Binding a phage baseplate assembly protein with an antibody Fv

This site on a phage baseplate assembly protein from Enterobacteriaceae posed a problem of mixed chemistry. A largely nonpolar helical patch lay beside strands bearing basic, acidic and neutral polar side chains, and one antibody surface had to accommodate them all. All structures were computed, and effects on binding were estimated from those models rather than measured.

Target: MIGMDRRTGRAVSDTEQLISRLGQVMTTPKGARNRLRDFGSDVLKYYSANITPTTALLMKSAASDALTEPVNGLLDFECSKINIHPREAGCVMEFVGVFNGKTETVSVPLNV

Starting design: VH: QITLKESGPTLVKPTQTLTLTCTFSGFTEDPANLEASWIRQPPGKALEWLASILRGDLKEYNPSLKSRLTVTKDTSKNQVVLTMTNMDPVDTATYYCARMYSSTLDYWGQGTLVTVSS VL: DIQMTQSPSSLSTSVGDRVTITCRASQDIGDELAWYQQKPGKAPKLLIYDADKLRSGVASRFSGSGSGTDFTFTISSLQPEDVATYFCQQDLLYPFTFGQGTKLEIK

The predicted pose of the binder on its target:
């Protein structure tokens, strides 16, 4: 766990920034930004209220592709596993990887 | 290193509510990040996943049993609690708790046999 | 729900033999499959995750392979302590589901 007291905000800010960056990329459709057409992911293209095995695999593939796209600014996170946890409203994507030399598990809610 | 222990009644009458507690020990991480599942195994039969509780207090239930199940976590005690209402003899099984890591069940408790009988 | 079907249901073979157990998913699960060993009266023990990744501390004679719907678990040279029931499980989507098991015995 990379963390210090939230009241100080320093080490927790690095992990909070990763959560924010992942969330922004995974919830921004490609082409949604006029000046950064490649920014974002196709994750929401495959997202549905009823996540099936097929859509789960497509979402994982879209997220994996987005993690390696340099314009998304996520190359400092070496992701090794992406899990999908369906919810009644939305889902939670779980990213397991190495960040700042430590194994981290980062959860990104997809609820619009 | 990491150990899990199920506790609760071993004999329950039909219609009663079963409450099982899983106590985790040997963890070096923040208890709020504990993720766990409950699984049961009727005698001589396959394992059946019941419920999971994830970080952020997210909960998942087997749809066939969802109306009867509640899972909660007490981080101050390193415990996960399963409640199953309206027990029936067909619910007789060994009940396991297991630690989830990356959706994988990597550490299991020894299990507790719960018999539902008059 | 994703149904997991194992074969064979039981297997009897000799120490030193190669053992192969198969698992089929009713839908494409990518590599989201785990293999467990369960000895009589004991809880399952995780051996293989993500179809082909050996858990730390598990003997190298155990291996897994496959993706999509068809998966294989292999013991390269059976040892006496490997007598157990073996289960596959998908962890792609809830509800997580298990195979019915393969009981492995020594002749």
């Amino acid at each position: 766990m990379i963390g210090m007291d939230r009241r100080t905000g320093r080490a927790v800010s690095d992990t909070e920034q990763l959560i924010s960056r992942l969330g922004q990329v995974m919830t921004t459709p490609k082409g949604a930004r006029n000046r950064l057409r490649d920014f974002g992911s196709d994750v929401l293209k495959y997202y549905s209220a009823n996540i099936t095995p097929t859509t789960a695999l497509l979402m994982k593939s879209a997220a994996s592709d987005a993690l390696t796209e340099p314009v998304n600014g996520l190359l400092d996170f070496e992701c090794s596993k992406i899990n999908i946890h369906p919810r009644e409203a939305g889902c939670v994507m779980e990213f397991v990887g190495v960040f700042n030399g430590k194994t981290e598990t980062v959860s990104v809610p997809l609820n619009v | 290193q990491i150990t899990l222990k199920e506790s609760g009644p071993t004999l329950v009458k039909p219609t009663q509510t079963l409450t099982l507690t899983c106590t985790f020990s040997g963890f070096t991480e923040d208890p709020a990040n504990l993720e766990a599942s409950w699984i049961r195994q009727p005698p001589g039969k396959a394992l059946e996943w019941l419920a999971s509780i994830l970080r952020g207090d997210l909960k998942e239930y087997n749809p066939s049993l969802k109306s009867r199940l509640t899972v909660t976590k007490d981080t101050s005690k390193n415990q996960v609690v399963l409640t199953m209402t309206n027990m029936d003899p067909v619910d007789t099984a060994t009940y396991y708790c297991a630690r989830m890591y990356s959706s994988t069940l990597d550490y299991w408790g020894q299990g507790t046999l719960v018999t539902v009988s008059s | 729900d994703i149904q997991m079907t194992q074969s064979p249901s039981s297997l009897s073979t000799s120490v030193g033999d190669r053992v192969t157990i198969t698992c089929r998913a009713s839908q494409d699960i990518g590599d989201e499959l785990a293999w467990y060993q369960q000895k009589p009266g004991k809880a399952p023990k995780l051996l293989i995750y993500d179809a082909d990744k050996l858990r730390s501390g598990v003997a190298s004679r155990f291996s897994g392979s496959g993706s999509g719907t068809d998966f294989t678990f292999t013991i390269s040279s059976l040892q006496p302590e490997d007598v157990a029931t073996y289960f596959c499980q998908q962890d792609l989507l809830y509800p997580f589901t298990f195979g019915q098991g393969t009981k492995l015995e020594i002749k």

The prefixes H: and L: mark the antibody's heavy and light chains, and residues without a prefix belong to the target. Numbering is sequential along each chain.

1. The first candidate, L:Y94F, removed the hydroxyl from a CDR-L3 tyrosine that lay against His85 and hydrogen-bonded to it. The substitution was predicted to destabilize the complex greatly, so the starting sequence remained the working design. No reliable binding pose emerged. Since phenylalanine kept the ring, the hydroxyl and its hydrogen bond were probably what mattered.

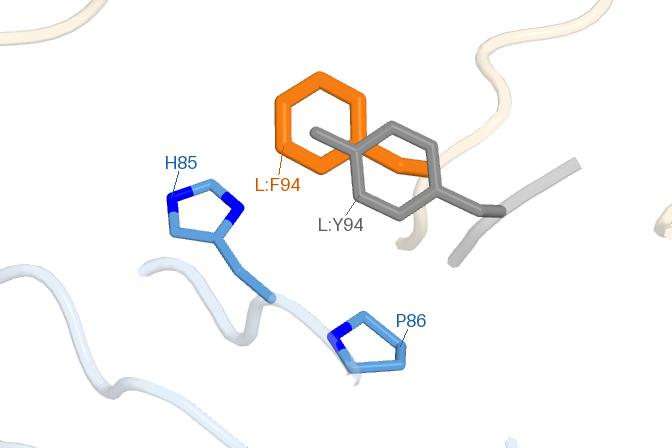
L:Y94F beside His85 and Pro86, with the old side chain gray, the new one orange and target residues blue. Each close-up shows one of several predicted models, with close polar atoms joined by dashes; the discussion ignores those that don't recur across predictions.

2. In CDR-H3, H:S102A replaced a serine that hydrogen-bonded to Asn83, on a target strand. This candidate was expected to be a stronger binder and became the working design. The alanine rested against Lys81, while neighboring H:Ser103 gained a hydrogen bond to Asn83. The loop apparently added a small nonpolar contact without giving up its polar partner.

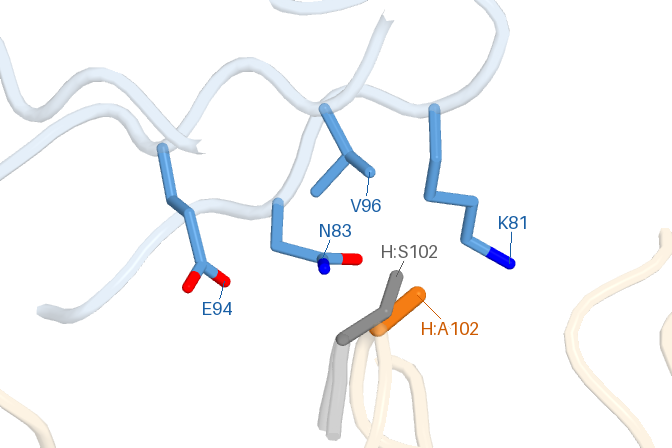
H:S102A with Lys81, Asn83, Glu94 and Val96.

3. H:R55D reversed the charge of a CDR-H2 arginine that contacted Thr105. A weaker binder was expected, and the arginine stayed. Aspartate only grazed Ser107, and a new contact between H:Tyr101 and Val96 evidently did not compensate. The short acid probably lacked the reach for Thr105 and may have been repelled by nearby Glu94.

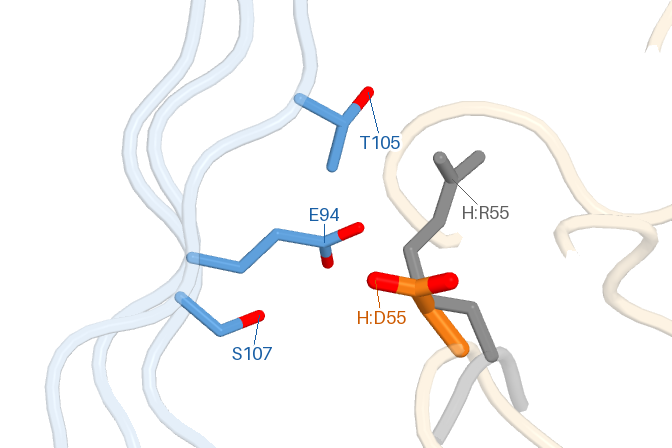
H:R55D with Glu94, Thr105 and Ser107.

4. H:R55L exchanged the same arginine, lying against Thr105, for a nonpolar residue. Severe destabilization was predicted, and the candidate was dropped. It could not be placed on the target with confidence. Leucine carried no negative charge, which suggested that arginine's own length or positive charge was valuable here.

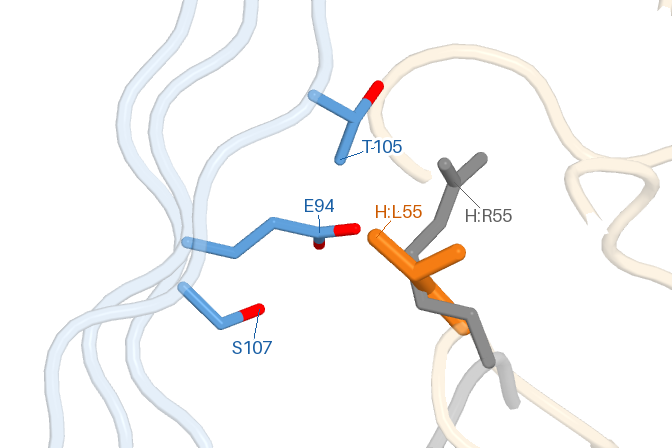
H:R55L with Glu94, Thr105 and Ser107.

5. Also in CDR-H2, H:L58I moved the branch point of a side chain that touched Val92. The substitution was predicted to destabilize the complex and was not kept. Isoleucine touched both Val92 and Arg87, so the contacts did not explain the result. Branching closer to the backbone may have suited the loop less well.

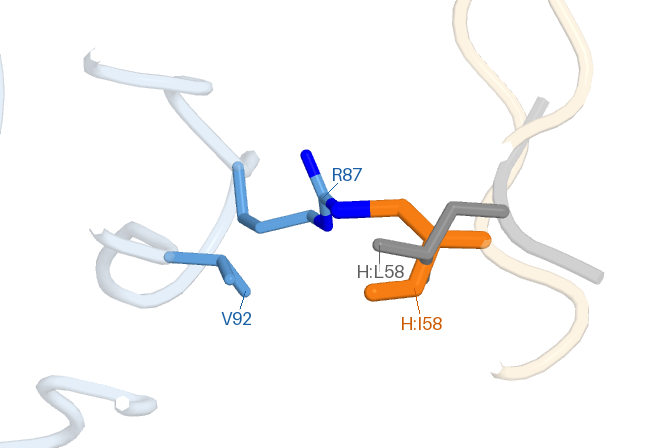
H:L58I with Arg87 and Val92.

6. H:K59R preserved the charge of a CDR-H2 lysine that only brushed Arg87. Predicted stability was essentially unchanged, and the working design kept its lysine. Arginine made no lasting target contact, consistent with a peripheral position where either basic residue would serve.

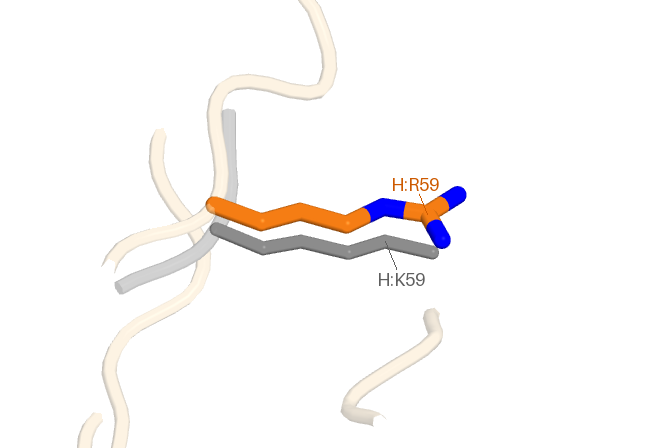
H:K59R, with no target residue close enough to be drawn.

7. H:R55Y + H:A102D replaced the arginine against Thr105 and the alanine against Lys81. The pair was expected to give a much weaker binder and was discarded. No dependable pose was found, so nothing supported a salt bridge between the aspartate and Lys81. Losing the arginine or burying an acid could have been responsible, but the two effects could not be separated.

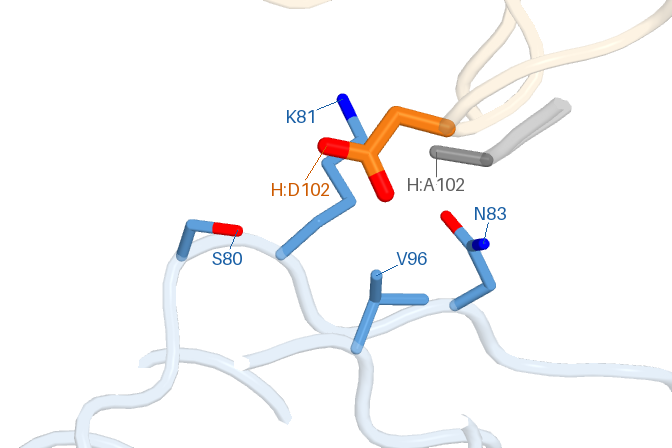
H:A102D with Ser80, Lys81, Asn83 and Val96.

8. H:S103H + L:E32Y introduced a ring into each chain. The CDR-H3 serine had hydrogen-bonded to Asn83, and the CDR-L1 glutamate had formed salt bridges with Lys60 and Lys81. Together the substitutions were predicted to destabilize the complex greatly, and neither was retained. The binding geometry became uncertain. Lost charge pairing and crowding by either ring were all plausible causes.

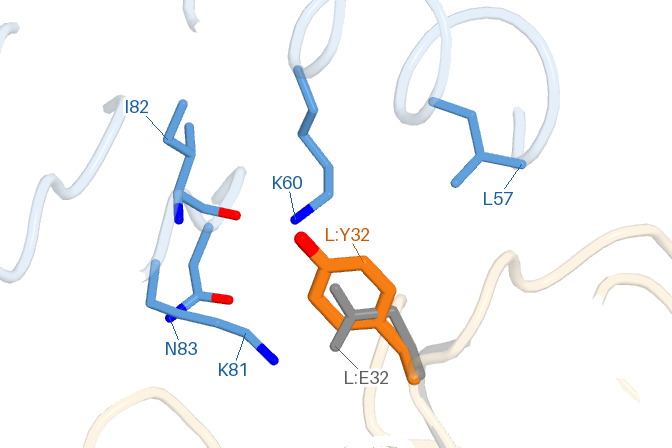
L:E32Y laid onto the earlier design's pose, with Leu57, Lys60, Lys81, Ile82 and Asn83.

9. H:E35Q turned a CDR-H1 glutamate, close to the target's Glu94, into an amide. This was predicted to stabilize the complex greatly, and the candidate became the working design. Glutamine made only marginal contact with Glu94. Elsewhere, L:Tyr94 gained contact with Pro86 and H:Ala102 lost its packing against Lys81. The benefit most likely came from relieving repulsion between two acids while preserving side-chain size.

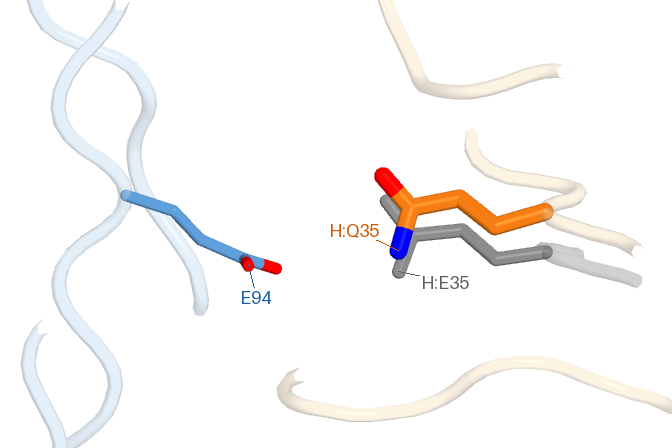
H:E35Q with Glu94.

10. H:R55T put a short, neutral polar residue in place of the arginine contacting Thr105. The candidate was expected to be a weaker binder and was set aside. Threonine scarcely reached Ser107, and L:Tyr94 lost both its hydrogen bond to His85 and its contact with Pro86. A heavy-chain substitution thus seemed to disturb how the light chain sat on the target.

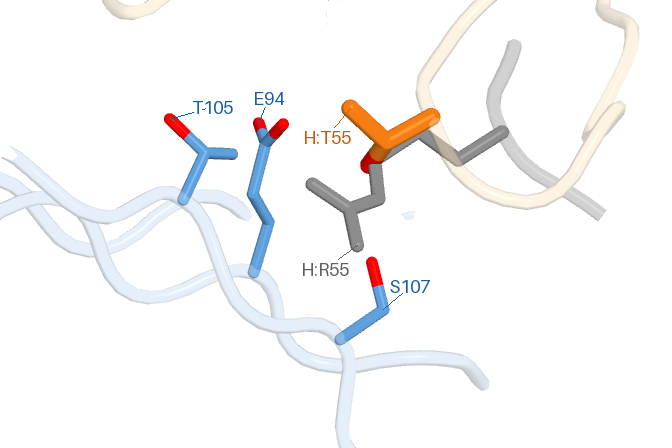
H:R55T with Glu94, Thr105 and Ser107.

11. L:E32A trimmed away the carboxylate that bridged Lys60 and Lys81. The prediction was a destabilized complex, so the glutamate remained. Alanine had no persistent partner on the target. Made alone and without added bulk, this substitution gave clearer evidence than candidate 8 that the salt bridges contributed.

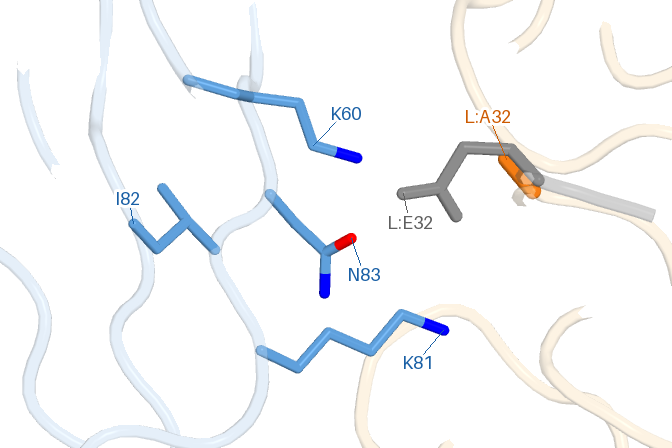
L:E32A with Lys60, Lys81, Ile82 and Asn83.

12. H:E29D + H:S103N shortened a CDR-H1 acid that had no stable target contact and replaced the serine hydrogen-bonded to Asn83. A stronger binder was expected, and both substitutions entered the working design. H:Asp29 also lacked a steady partner, whereas H:Asn103 kept the hydrogen bond and added packing against Asn83. That closer fit was the likelier explanation, although neither substitution was tried alone.

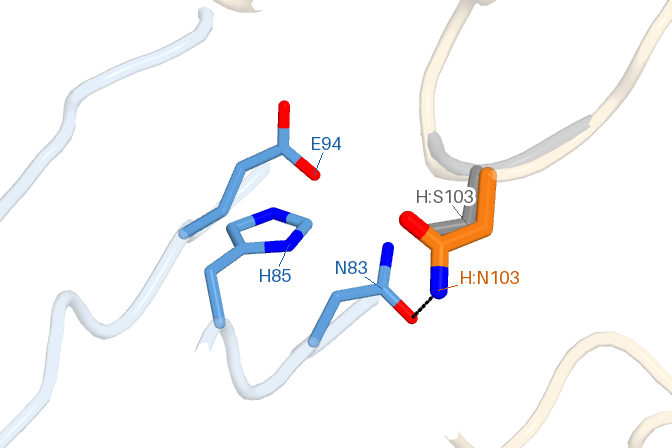
H:S103N with Asn83, His85 and Glu94.

13. In CDR-H3, H:Y101K replaced a tyrosine that lightly touched Val96, Thr103 and Thr105. It was predicted to destabilize the complex and was not carried forward. Lysine found no regular contact. A broad ring probably covered this uncharged strand surface better than a flexible, charged chain could.

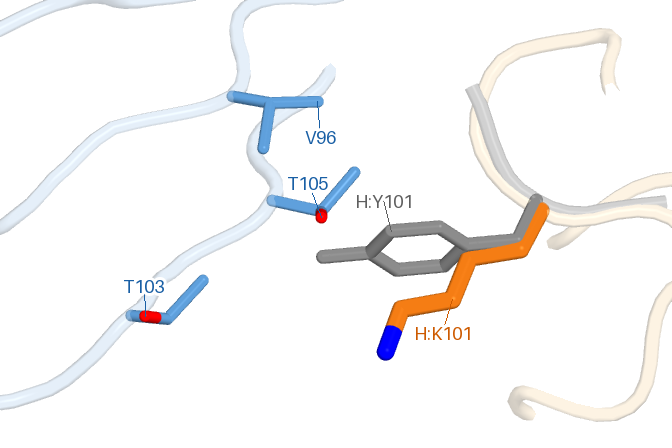
H:Y101K with Val96, Thr103 and Thr105.

14. L:Y94L removed both ring and hydroxyl from the tyrosine that hydrogen-bonded to His85 and now lay against both His85 and Pro86. This candidate was expected to be a far weaker binder, and tyrosine was retained. As with phenylalanine, no trustworthy pose resulted. Nonpolar bulk alone appeared insufficient at this position.

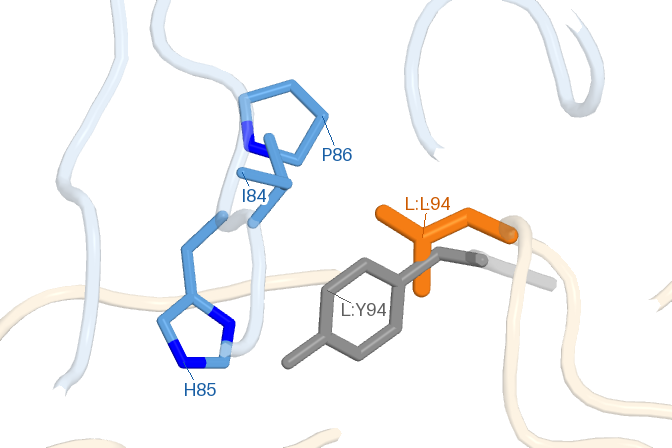
L:Y94L laid onto the earlier design's pose, with Ile84, His85 and Pro86.

15. L:L93I reshaped a CDR-L3 leucine nestled among Ile51, Thr52, Pro53 and Pro86. Binding was expected to be about the same, and the working design was left as it was. Isoleucine kept all these contacts except Pro86, while L:Leu92 gained one with Ala56. The patch seemed to absorb a change of shape through compensating contacts.

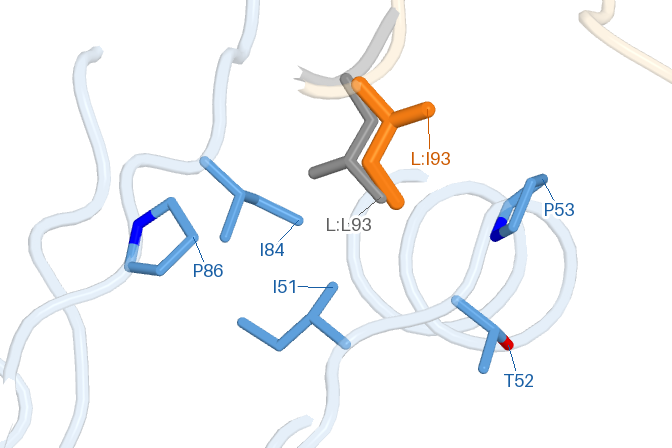
L:L93I with Ile51, Thr52, Pro53, Ile84 and Pro86.

The best design overall was candidate 12, carrying H:E29D + H:E35Q + H:S102A + H:S103N. It was expected to be a much stronger binder than the starting design, and its interface was modelled with confidence.

Final design: VH: QITLKESGPTLVKPTQTLTLTCTFSGFTDDPANLQASWIRQPPGKALEWLASILRGDLKEYNPSLKSRLTVTKDTSKNQVVLTMTNMDPVDTATYYCARMYANTLDYWGQGTLVTVSS VL: DIQMTQSPSSLSTSVGDRVTITCRASQDIGDELAWYQQKPGKAPKLLIYDADKLRSGVASRFSGSGSGTDFTFTISSLQPEDVATYFCQQDLLYPFTFGQGTKLEIK

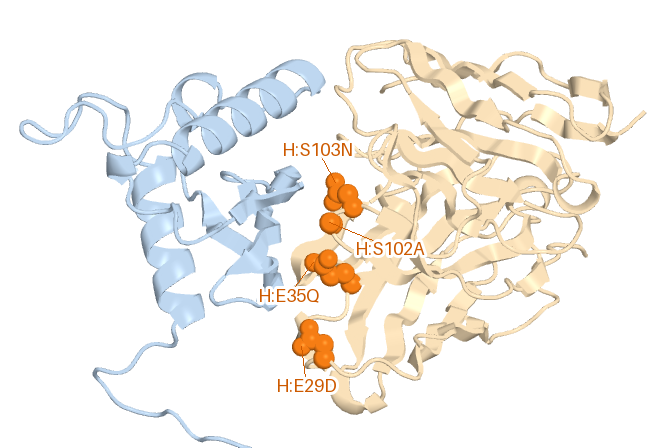
The whole final complex, with the target pale blue, the binder pale orange and side chains that differ from the start as orange spheres.

On the light chain, the predictions favored L:Tyr94, with its hydroxyl bonded to His85, and an acid, L:Glu32, paired with Lys60 and Lys81. L:Asp50 also paired with Lys81 but was never varied. Nonpolar L:Leu92 and L:Leu93 covered the patch around Pro53, and isoleucine served about equally well at the latter position.

On the heavy chain, they favored neutral H:Gln35 near Glu94, small H:Ala102, whose backbone hydrogen-bonded to Asn83 in the final model, and a further hydrogen-bonding partner for Asn83 in H:Asn103. H:Leu58 was preferred to isoleucine beside Val92, and H:Tyr101 to lysine. H:Arg55 fared better than every replacement tried, although it was not among the final model's firm contacts. The changes to avoid, by these predictions, were placing an acid beside Glu94, removing the salt bridges to the lysines, and giving up H:Arg55 or the hydroxyl of L:Tyr94.